# Designing a nanobody against an archaeal ArsR family regulator

The target is an ArsR family transcriptional regulator from Candidatus Woesearchaeota archaeon.

Target sequence: MPKIGEKKIKKIKEEVLALLYDSPMNPLFTSKIADEIIRDEEFTLKILKELYTDGLINEIKTNQTGREFLARRKWTLKPTVYAQYKQLINH

Starting nanobody, numbered sequentially along the chain: QVQLQESGGGLVQPGGSLRLSCAASGTDYGPSNMGWYRQAPGKERELVASIDTDGSTDYAESVEGRFTISRDNVKNTLYLQMNSLKPEDTAMYYCRDYYYESWGQGTQVTVSS

Every structure and outcome here is a computed prediction, untested by experiment.

## Round 1

What happens if we change the nanobody's glycine 30 to proline, proline 31 to isoleucine and arginine 96 to leucine? The variant is predicted to bind worse, and has no reliable placement on the target. In the parent sequence, our best so far, Gly30 in CDR1 grazes the target and Pro31 forms a backbone hydrogen bond with target Asn63. Arg96 in CDR3 hydrogen-bonds to target Asn26 and the backbone of Met25. Leucine's side chain cannot do that, and moving the proline may also reshape CDR1.

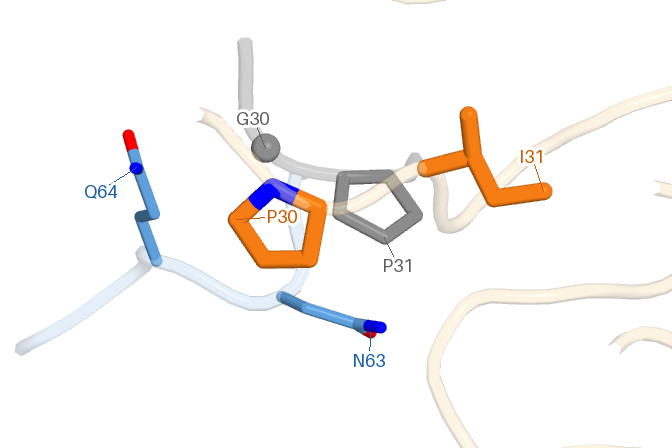
Glycine 30 to proline and proline 31 to isoleucine on the parent's pose, with old side chains gray, new ones orange and target Asn63 and Gln64 blue. In every panel, a dashed line is a polar contact in that particular model; only those that persist from model to model count as bonds in the text.

## Round 2

How about glycine 30 to threonine, asparagine 33 to threonine and tyrosine 98 to methionine? This design is predicted to bind far better and becomes the parent sequence. Asn33 hydrogen-bonded to the backbone of target Glu59; Thr33 instead makes two hydrogen bonds with the backbone of Lys61, still resting against Ile60. Met98 keeps the tyrosine's contact with target Ile60 but gives up Pro27, while Thr30 only brushes Asn63. The nanobody's Ser32 and Glu44 gain hydrogen bonds to target Thr62 and Tyr82. A closer fit along the target's strand is plausible, though no single change can take the credit.

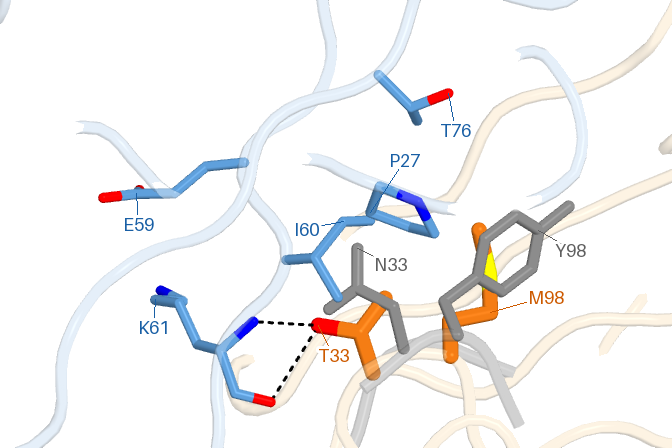
Asparagine 33 to threonine and tyrosine 98 to methionine, beside target Pro27, Glu59, Ile60 and Lys61.

## Round 3

Suppose we change threonine 33 to isoleucine and aspartate 97 to asparagine? Predicted binding is far worse, with no trustworthy pose. Isoleucine is branched like threonine but lacks the hydroxyl that can bond to the backbone of target Lys61. Asp97 had no steady target contact, though it might support CDR3.

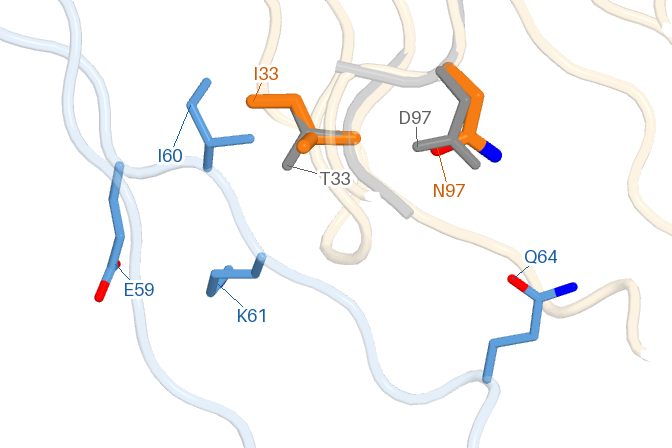
Threonine 33 to isoleucine and aspartate 97 to asparagine on the parent's pose, with target Glu59, Ile60 and Lys61.

## Round 4

What do tyrosine 99 to glutamine and tyrosine 100 to tryptophan do in CDR3? The pair is predicted to bind much worse, and its position is uncertain. Tyr99 lies against target Phe29, Ile60, Lys61, Thr62, Arg72 and Lys74, hydrogen-bonding to the last two. Glutamine probably cannot replace so broad a ring, and tryptophan may fit poorly where Tyr100 meets target Thr62 and Gln64.

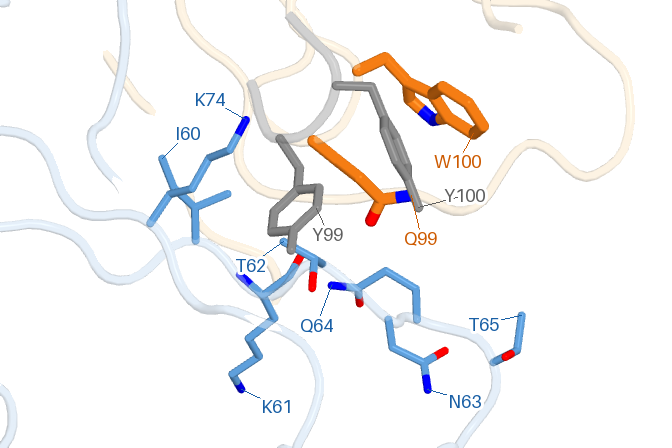
Tyrosine 99 to glutamine and tyrosine 100 to tryptophan, near target Ile60, Thr62, Gln64 and Lys74.

## Round 5

And proline 31 to phenylalanine with tyrosine 99 to phenylalanine? This variant is expected to bind worse. Phe99 keeps most of the ring's contacts but, lacking a hydroxyl, loses the bond to the backbone of target Arg72. Phe31 retains the backbone bond with target Asn63, yet loses another to Thr62 and the proline's packing against Asn63 and Gln64. Either change could be responsible.

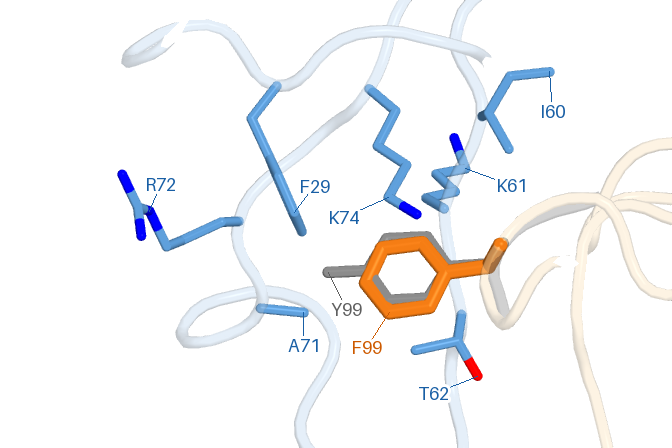
Tyrosine 99 to phenylalanine among target Phe29, Ile60, Arg72 and Lys74.

## Round 6

What follows from threonine 33 to serine, aspartate 58 to asparagine and tyrosine 59 to valine? The design is predicted to bind far worse, without a dependable pose. The nanobody's Asp58, in CDR2, forms a salt bridge with target Lys78 and a hydrogen bond with target Asn58; asparagine removes its charge. Serine lacks a methyl group that may help Thr33 fit against target Ile60. Tyr59 made only glancing contact.

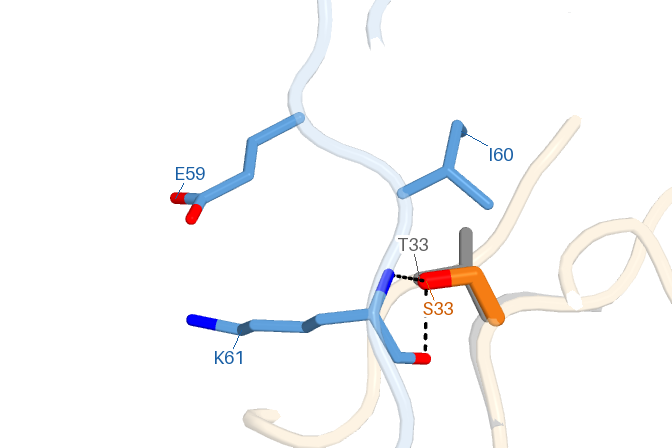
Threonine 33 to serine beside target Glu59, Ile60 and Lys61.

## Round 7

Where do threonine 27 to methionine and arginine 96 to histidine lead? They lead to much worse predicted binding and no convincing placement. Thr27 scarcely reaches target Gln64, whereas Arg96 donates a hydrogen bond to the backbone of target Met25. Histidine, shorter and mostly neutral, may be unable to take over.

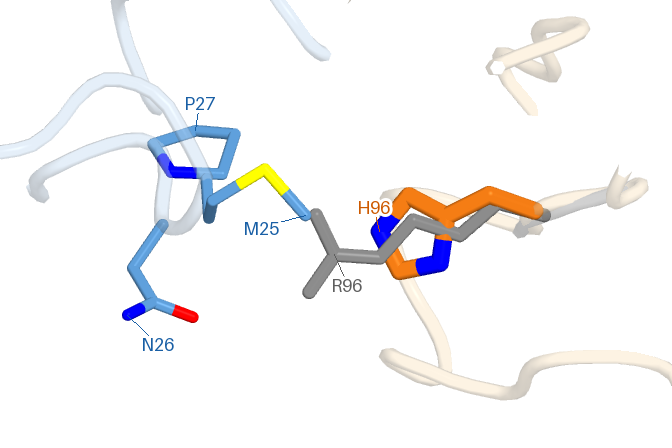
Arginine 96 to histidine on the parent's pose, facing target Met25, Asn26 and Pro27.

## Round 8

What if we change serine 50 to glycine and aspartate 58 to glycine? The result is predicted to bind far worse, and its pose is unresolved. Ser50 only skims target Asn58, but removing Asp58 eliminates the acidic partner for target Lys78. Two glycines could also loosen CDR2.

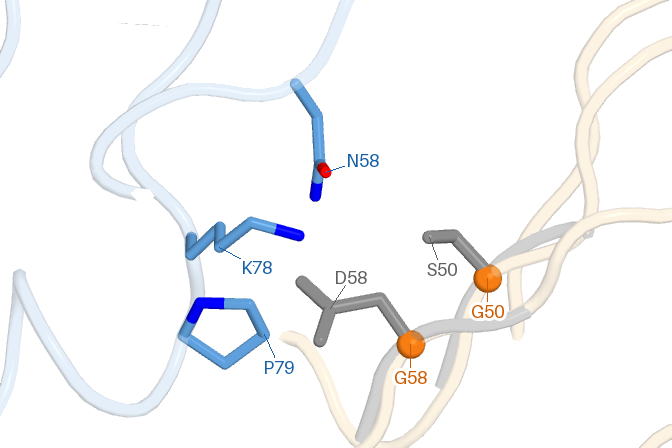
Serine 50 to glycine and aspartate 58 to glycine on the parent's pose, with target Asn58, Lys78 and Pro79.

## Round 9

How does the nanobody take tyrosine 59 to glycine and arginine 96 to glycine? It is expected to bind much worse, with no reliable docking. Tyr59 just grazes target Pro79 and Thr80, so losing the side chain that bonds to target Met25 seems the likelier cause, although added flexibility could matter too.

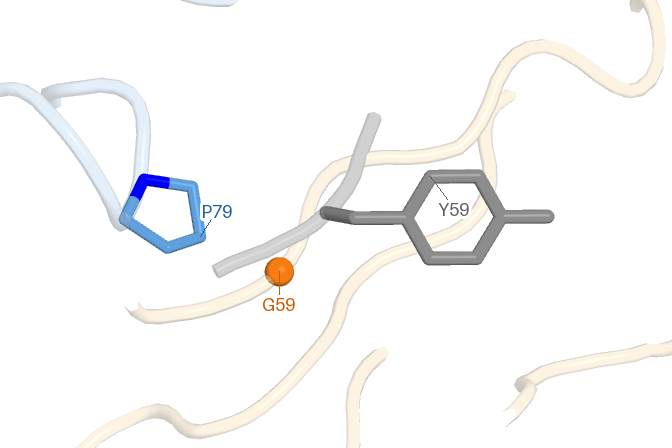
Tyrosine 59 to glycine near target Pro79.

## Round 10

What about aspartate 54 to serine and arginine 96 to lysine? This pair is predicted to bind better, giving us a new parent sequence. Lysine, long and positive like arginine, preserves the hydrogen bond to the backbone of target Met25. Ser54 in CDR2 lightly touches target Lys61, where aspartate had no steady contact. The nanobody's Asp58 and Glu101 gain packing against target Pro79 and Asn26, respectively, suggesting a subtle resettling of the interface.

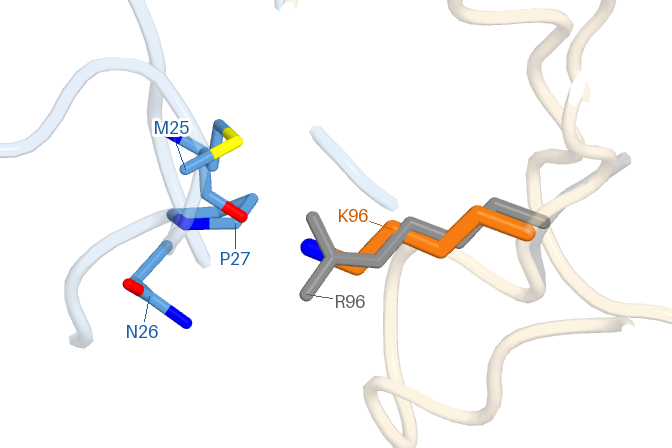
Arginine 96 to lysine beside target Met25, Asn26 and Pro27.

## Round 11

What comes of tyrosine 29 to lysine with lysine 96 to arginine? Predicted binding is about the same, so the parent sequence stays. Neither residue at CDR1 position 29 steadily touches the target. Arginine keeps the bond to target Met25, which the nanobody's Tyr37 now also contacts.

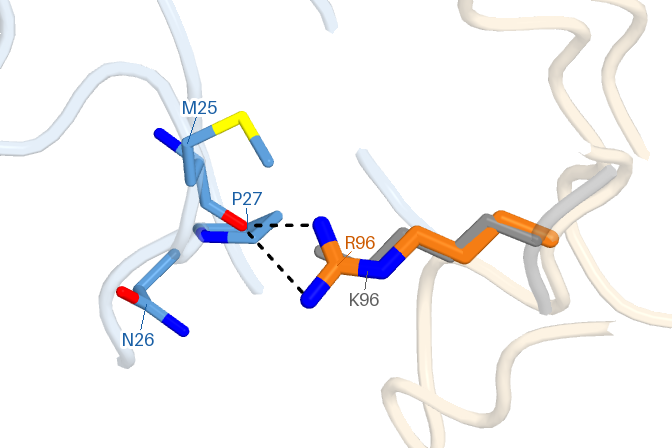
Lysine 96 to arginine with target Met25, Asn26 and Pro27.

## Round 12

Consider threonine 30 to serine, threonine 33 to glutamate and lysine 96 to arginine: how do they fare? The trio is predicted to bind far worse, leaving the pose in doubt. Thr30 has no steady contact, and Arg96 has been tolerated. Suspicion falls on Glu33, which brings a longer, charged side chain to target Ile60 and the backbone of Lys61.

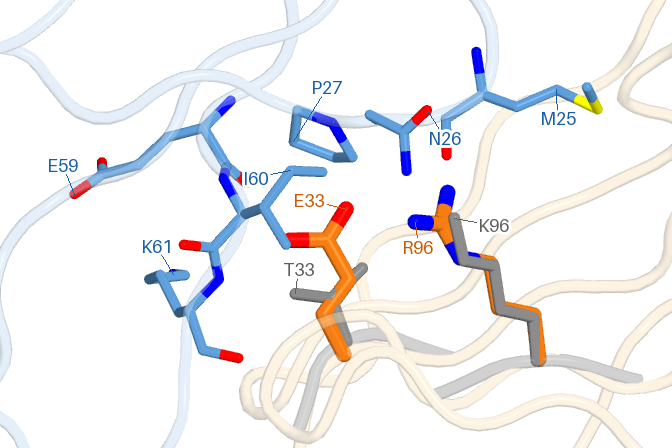
Threonine 33 to glutamate and lysine 96 to arginine on the parent's pose, with target Met25, Ile60 and Lys61.

## Round 13

What of serine 32 to threonine, serine 54 to histidine and tyrosine 59 to leucine? Together they are expected to bind much worse. Thr32 still touches target Thr62 but loses serine's hydrogen bond, and neighboring Thr33 loses both bonds to target Lys61. His54 and Leu59 make only light contacts. The extra methyl at 32 may push CDR1 out of alignment, though the other changes could contribute.

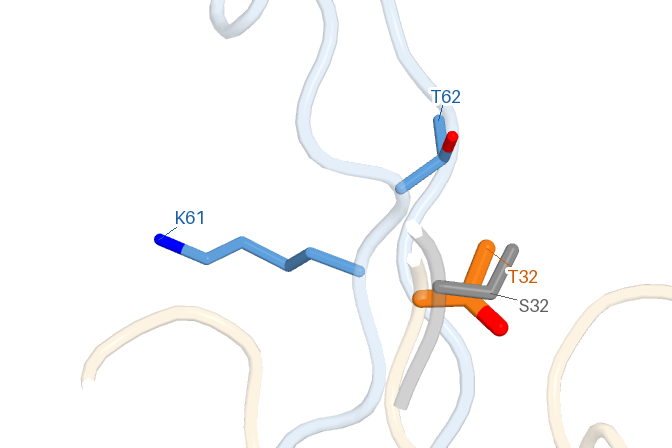
Serine 32 to threonine next to target Lys61 and Thr62.

## Round 14

What happens with tyrosine 59 to arginine and lysine 96 to arginine? The variant is predicted to bind about as well as the parent sequence, which we keep. Arg59 skims target Pro79 and Thr80 as tyrosine did. Arg96 holds the bond to target Met25, while the nanobody's Glu101 loses one to target Asn26.

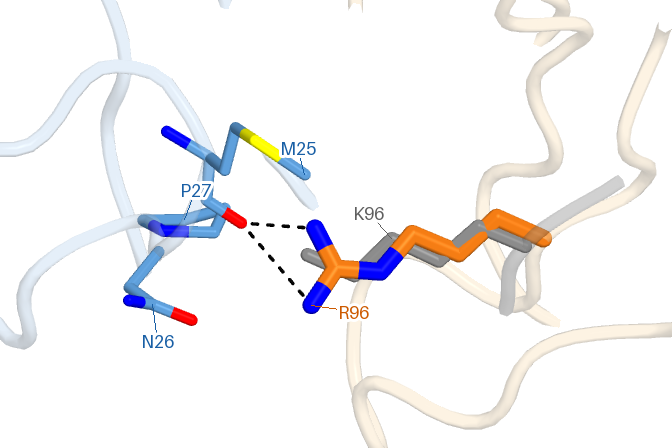
Lysine 96 to arginine near target Met25, Asn26 and Pro27.

## Round 15

Suppose we try proline 31 to asparagine and aspartate 58 to histidine? Predicted binding becomes far worse, and no credible pose emerges. Histidine removes the negative charge facing target Lys78. Asparagine gives up a rigid ring that may position the nanobody's backbone for bonding with target Asn63.

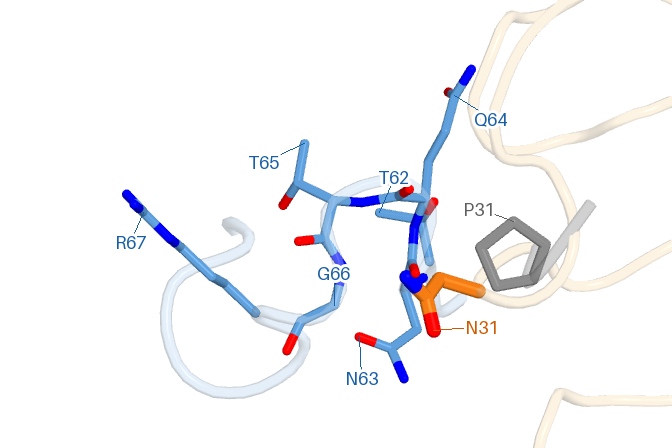
Proline 31 to asparagine on the parent's pose, beside target Thr62, Asn63 and Gln64.

## Round 16

How do tyrosine 29 to phenylalanine and threonine 33 to tyrosine compare with the parent sequence? They are predicted to bind far worse. Position 29 remains without steady contact. Tyr33 keeps touching target Ile60 and gains a hydrogen bond to Asn58, but loses both to Lys61. The nanobody's Pro31 and Ser32 also lose their bonds to target Asn63 and Thr62, and its Glu44 loses a salt bridge with Lys86. The bulky ring probably pries CDR1 away.

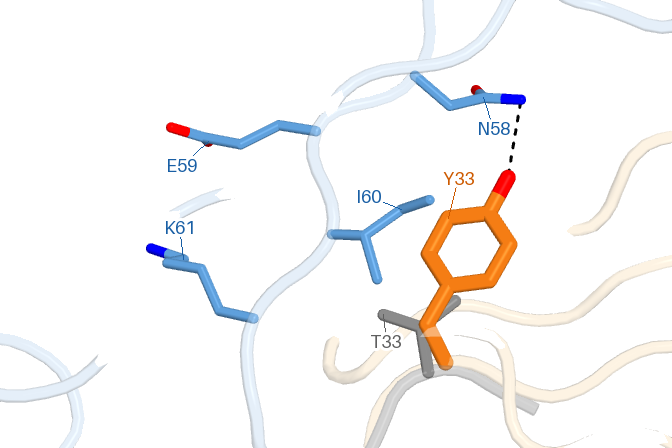
Threonine 33 to tyrosine with target Asn58, Ile60 and Lys61.

## Round 17

What is the effect of serine 32 to asparagine and serine 50 to glycine? The design is expected to bind much worse, with an uncertain placement. Asparagine can hydrogen-bond, but may be too large for Ser32's place against target Thr62. Gly50 appeared in another poorly predicted variant, so it too is suspect.

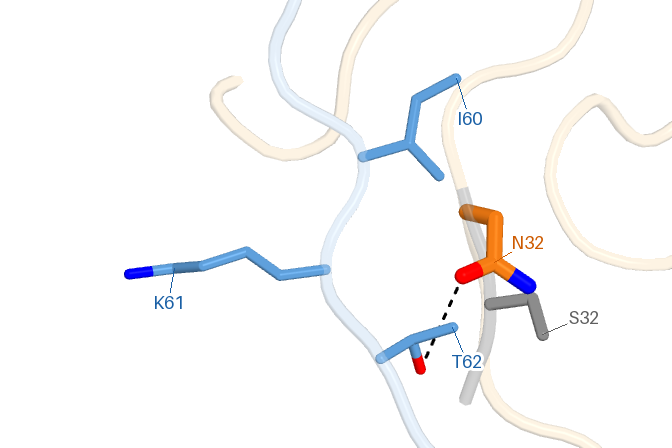
Serine 32 to asparagine beside target Ile60, Lys61 and Thr62.

## Round 18

What if we combine tyrosine 29 to lysine with tyrosine 59 to arginine? The combination is predicted to bind better and becomes the parent sequence. Lys29 has no steady contact, and Arg59 merely brushes target Pro79 and Thr80. The nanobody's Tyr37 gains contact with target Met25, while its Asp52 loses a salt bridge with Lys61. These contacts do not explain the gain. Each change made little difference when paired with Arg96, so they may need each other, or arginine may have masked a benefit.

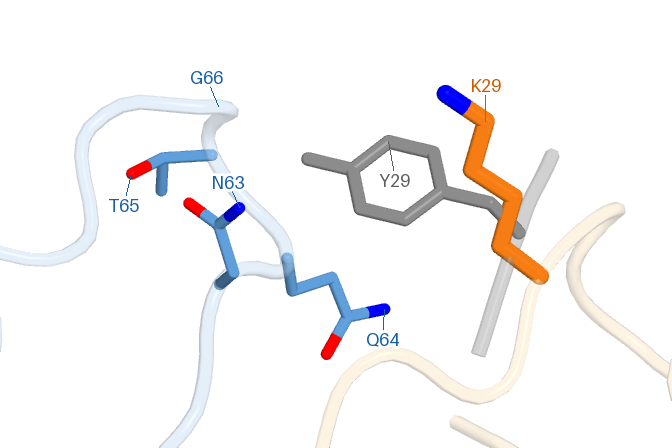
Tyrosine 29 to lysine, with target Asn63, Gln64, Thr65 and Gly66.

## Round 19

And what about lysine 96 to arginine with tyrosine 100 to arginine? This variant is predicted to bind worse. Tyr100 rested against target Thr62 and Gln64 and hydrogen-bonded to the latter; Arg100 only grazes Thr62. Arg96 keeps its bond to target Met25, but the nanobody's Thr53 and Glu101 lose theirs to target Glu68 and Asn26. The missing ring is a plausible cause, though Arg96 may share the cost.

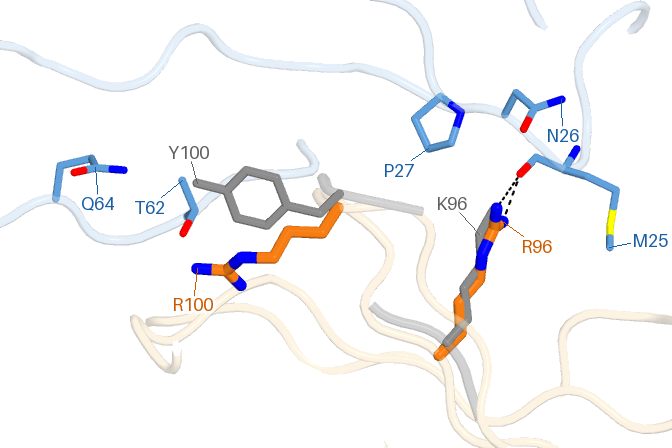
Lysine 96 to arginine and tyrosine 100 to arginine, with target Met25, Asn26, Thr62 and Gln64.

## What this target wants

The best design comes from round 18 and is predicted to bind far better than the starting nanobody. It carries Lys29, Thr30, Thr33, Ser54, Arg59, Lys96 and Met98.

Final sequence: QVQLQESGGGLVQPGGSLRLSCAASGTDKTPSTMGWYRQAPGKERELVASIDTSGSTDRAESVEGRFTISRDNVKNTLYLQMNSLKPEDTAMYYCKDMYYESWGQGTQVTVSS

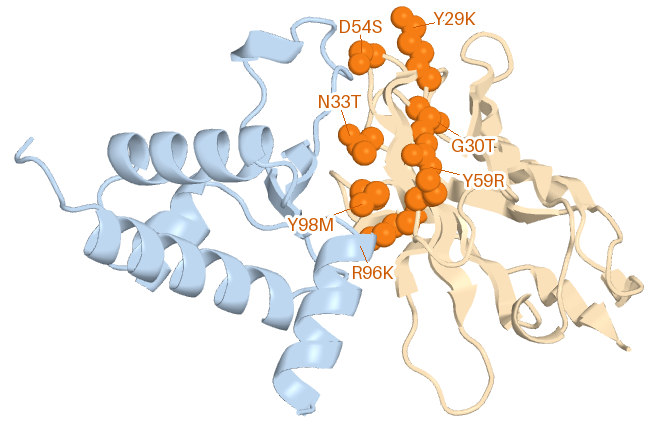
The final complex, with the target pale blue, the nanobody pale orange and side chains that differ from the start as orange spheres.

The predictions favor a compact CDR1 along target residues Ile60 to Asn63: rigid Pro31, small hydroxyl-bearing Ser32 and Thr33, which combines packing with hydrogen bonds to the target's backbone. In CDR2, they favor acidic Asp58 opposite target Lys78.

In CDR3, they favor a long, positive donor at 96 for the backbone of target Met25, with lysine perhaps ahead of arginine. Hydrophobic Met98 meets target Ile60, while Tyr99 and Tyr100 supply both rings and hydrogen bonds, and Glu101 pairs with target Lys74. Framework residues Tyr37, Arg45 and Trp103 surround target Met25, though none was varied.

Since changes always came in groups, individual preferences remain inferences. The predictions argue against enlarging 32, replacing Thr33, neutralizing 58, shortening 96 below lysine's reach or replacing the tyrosines at 99 and 100. Peripheral positions such as 29, 54 and 59 appear to leave more room for change.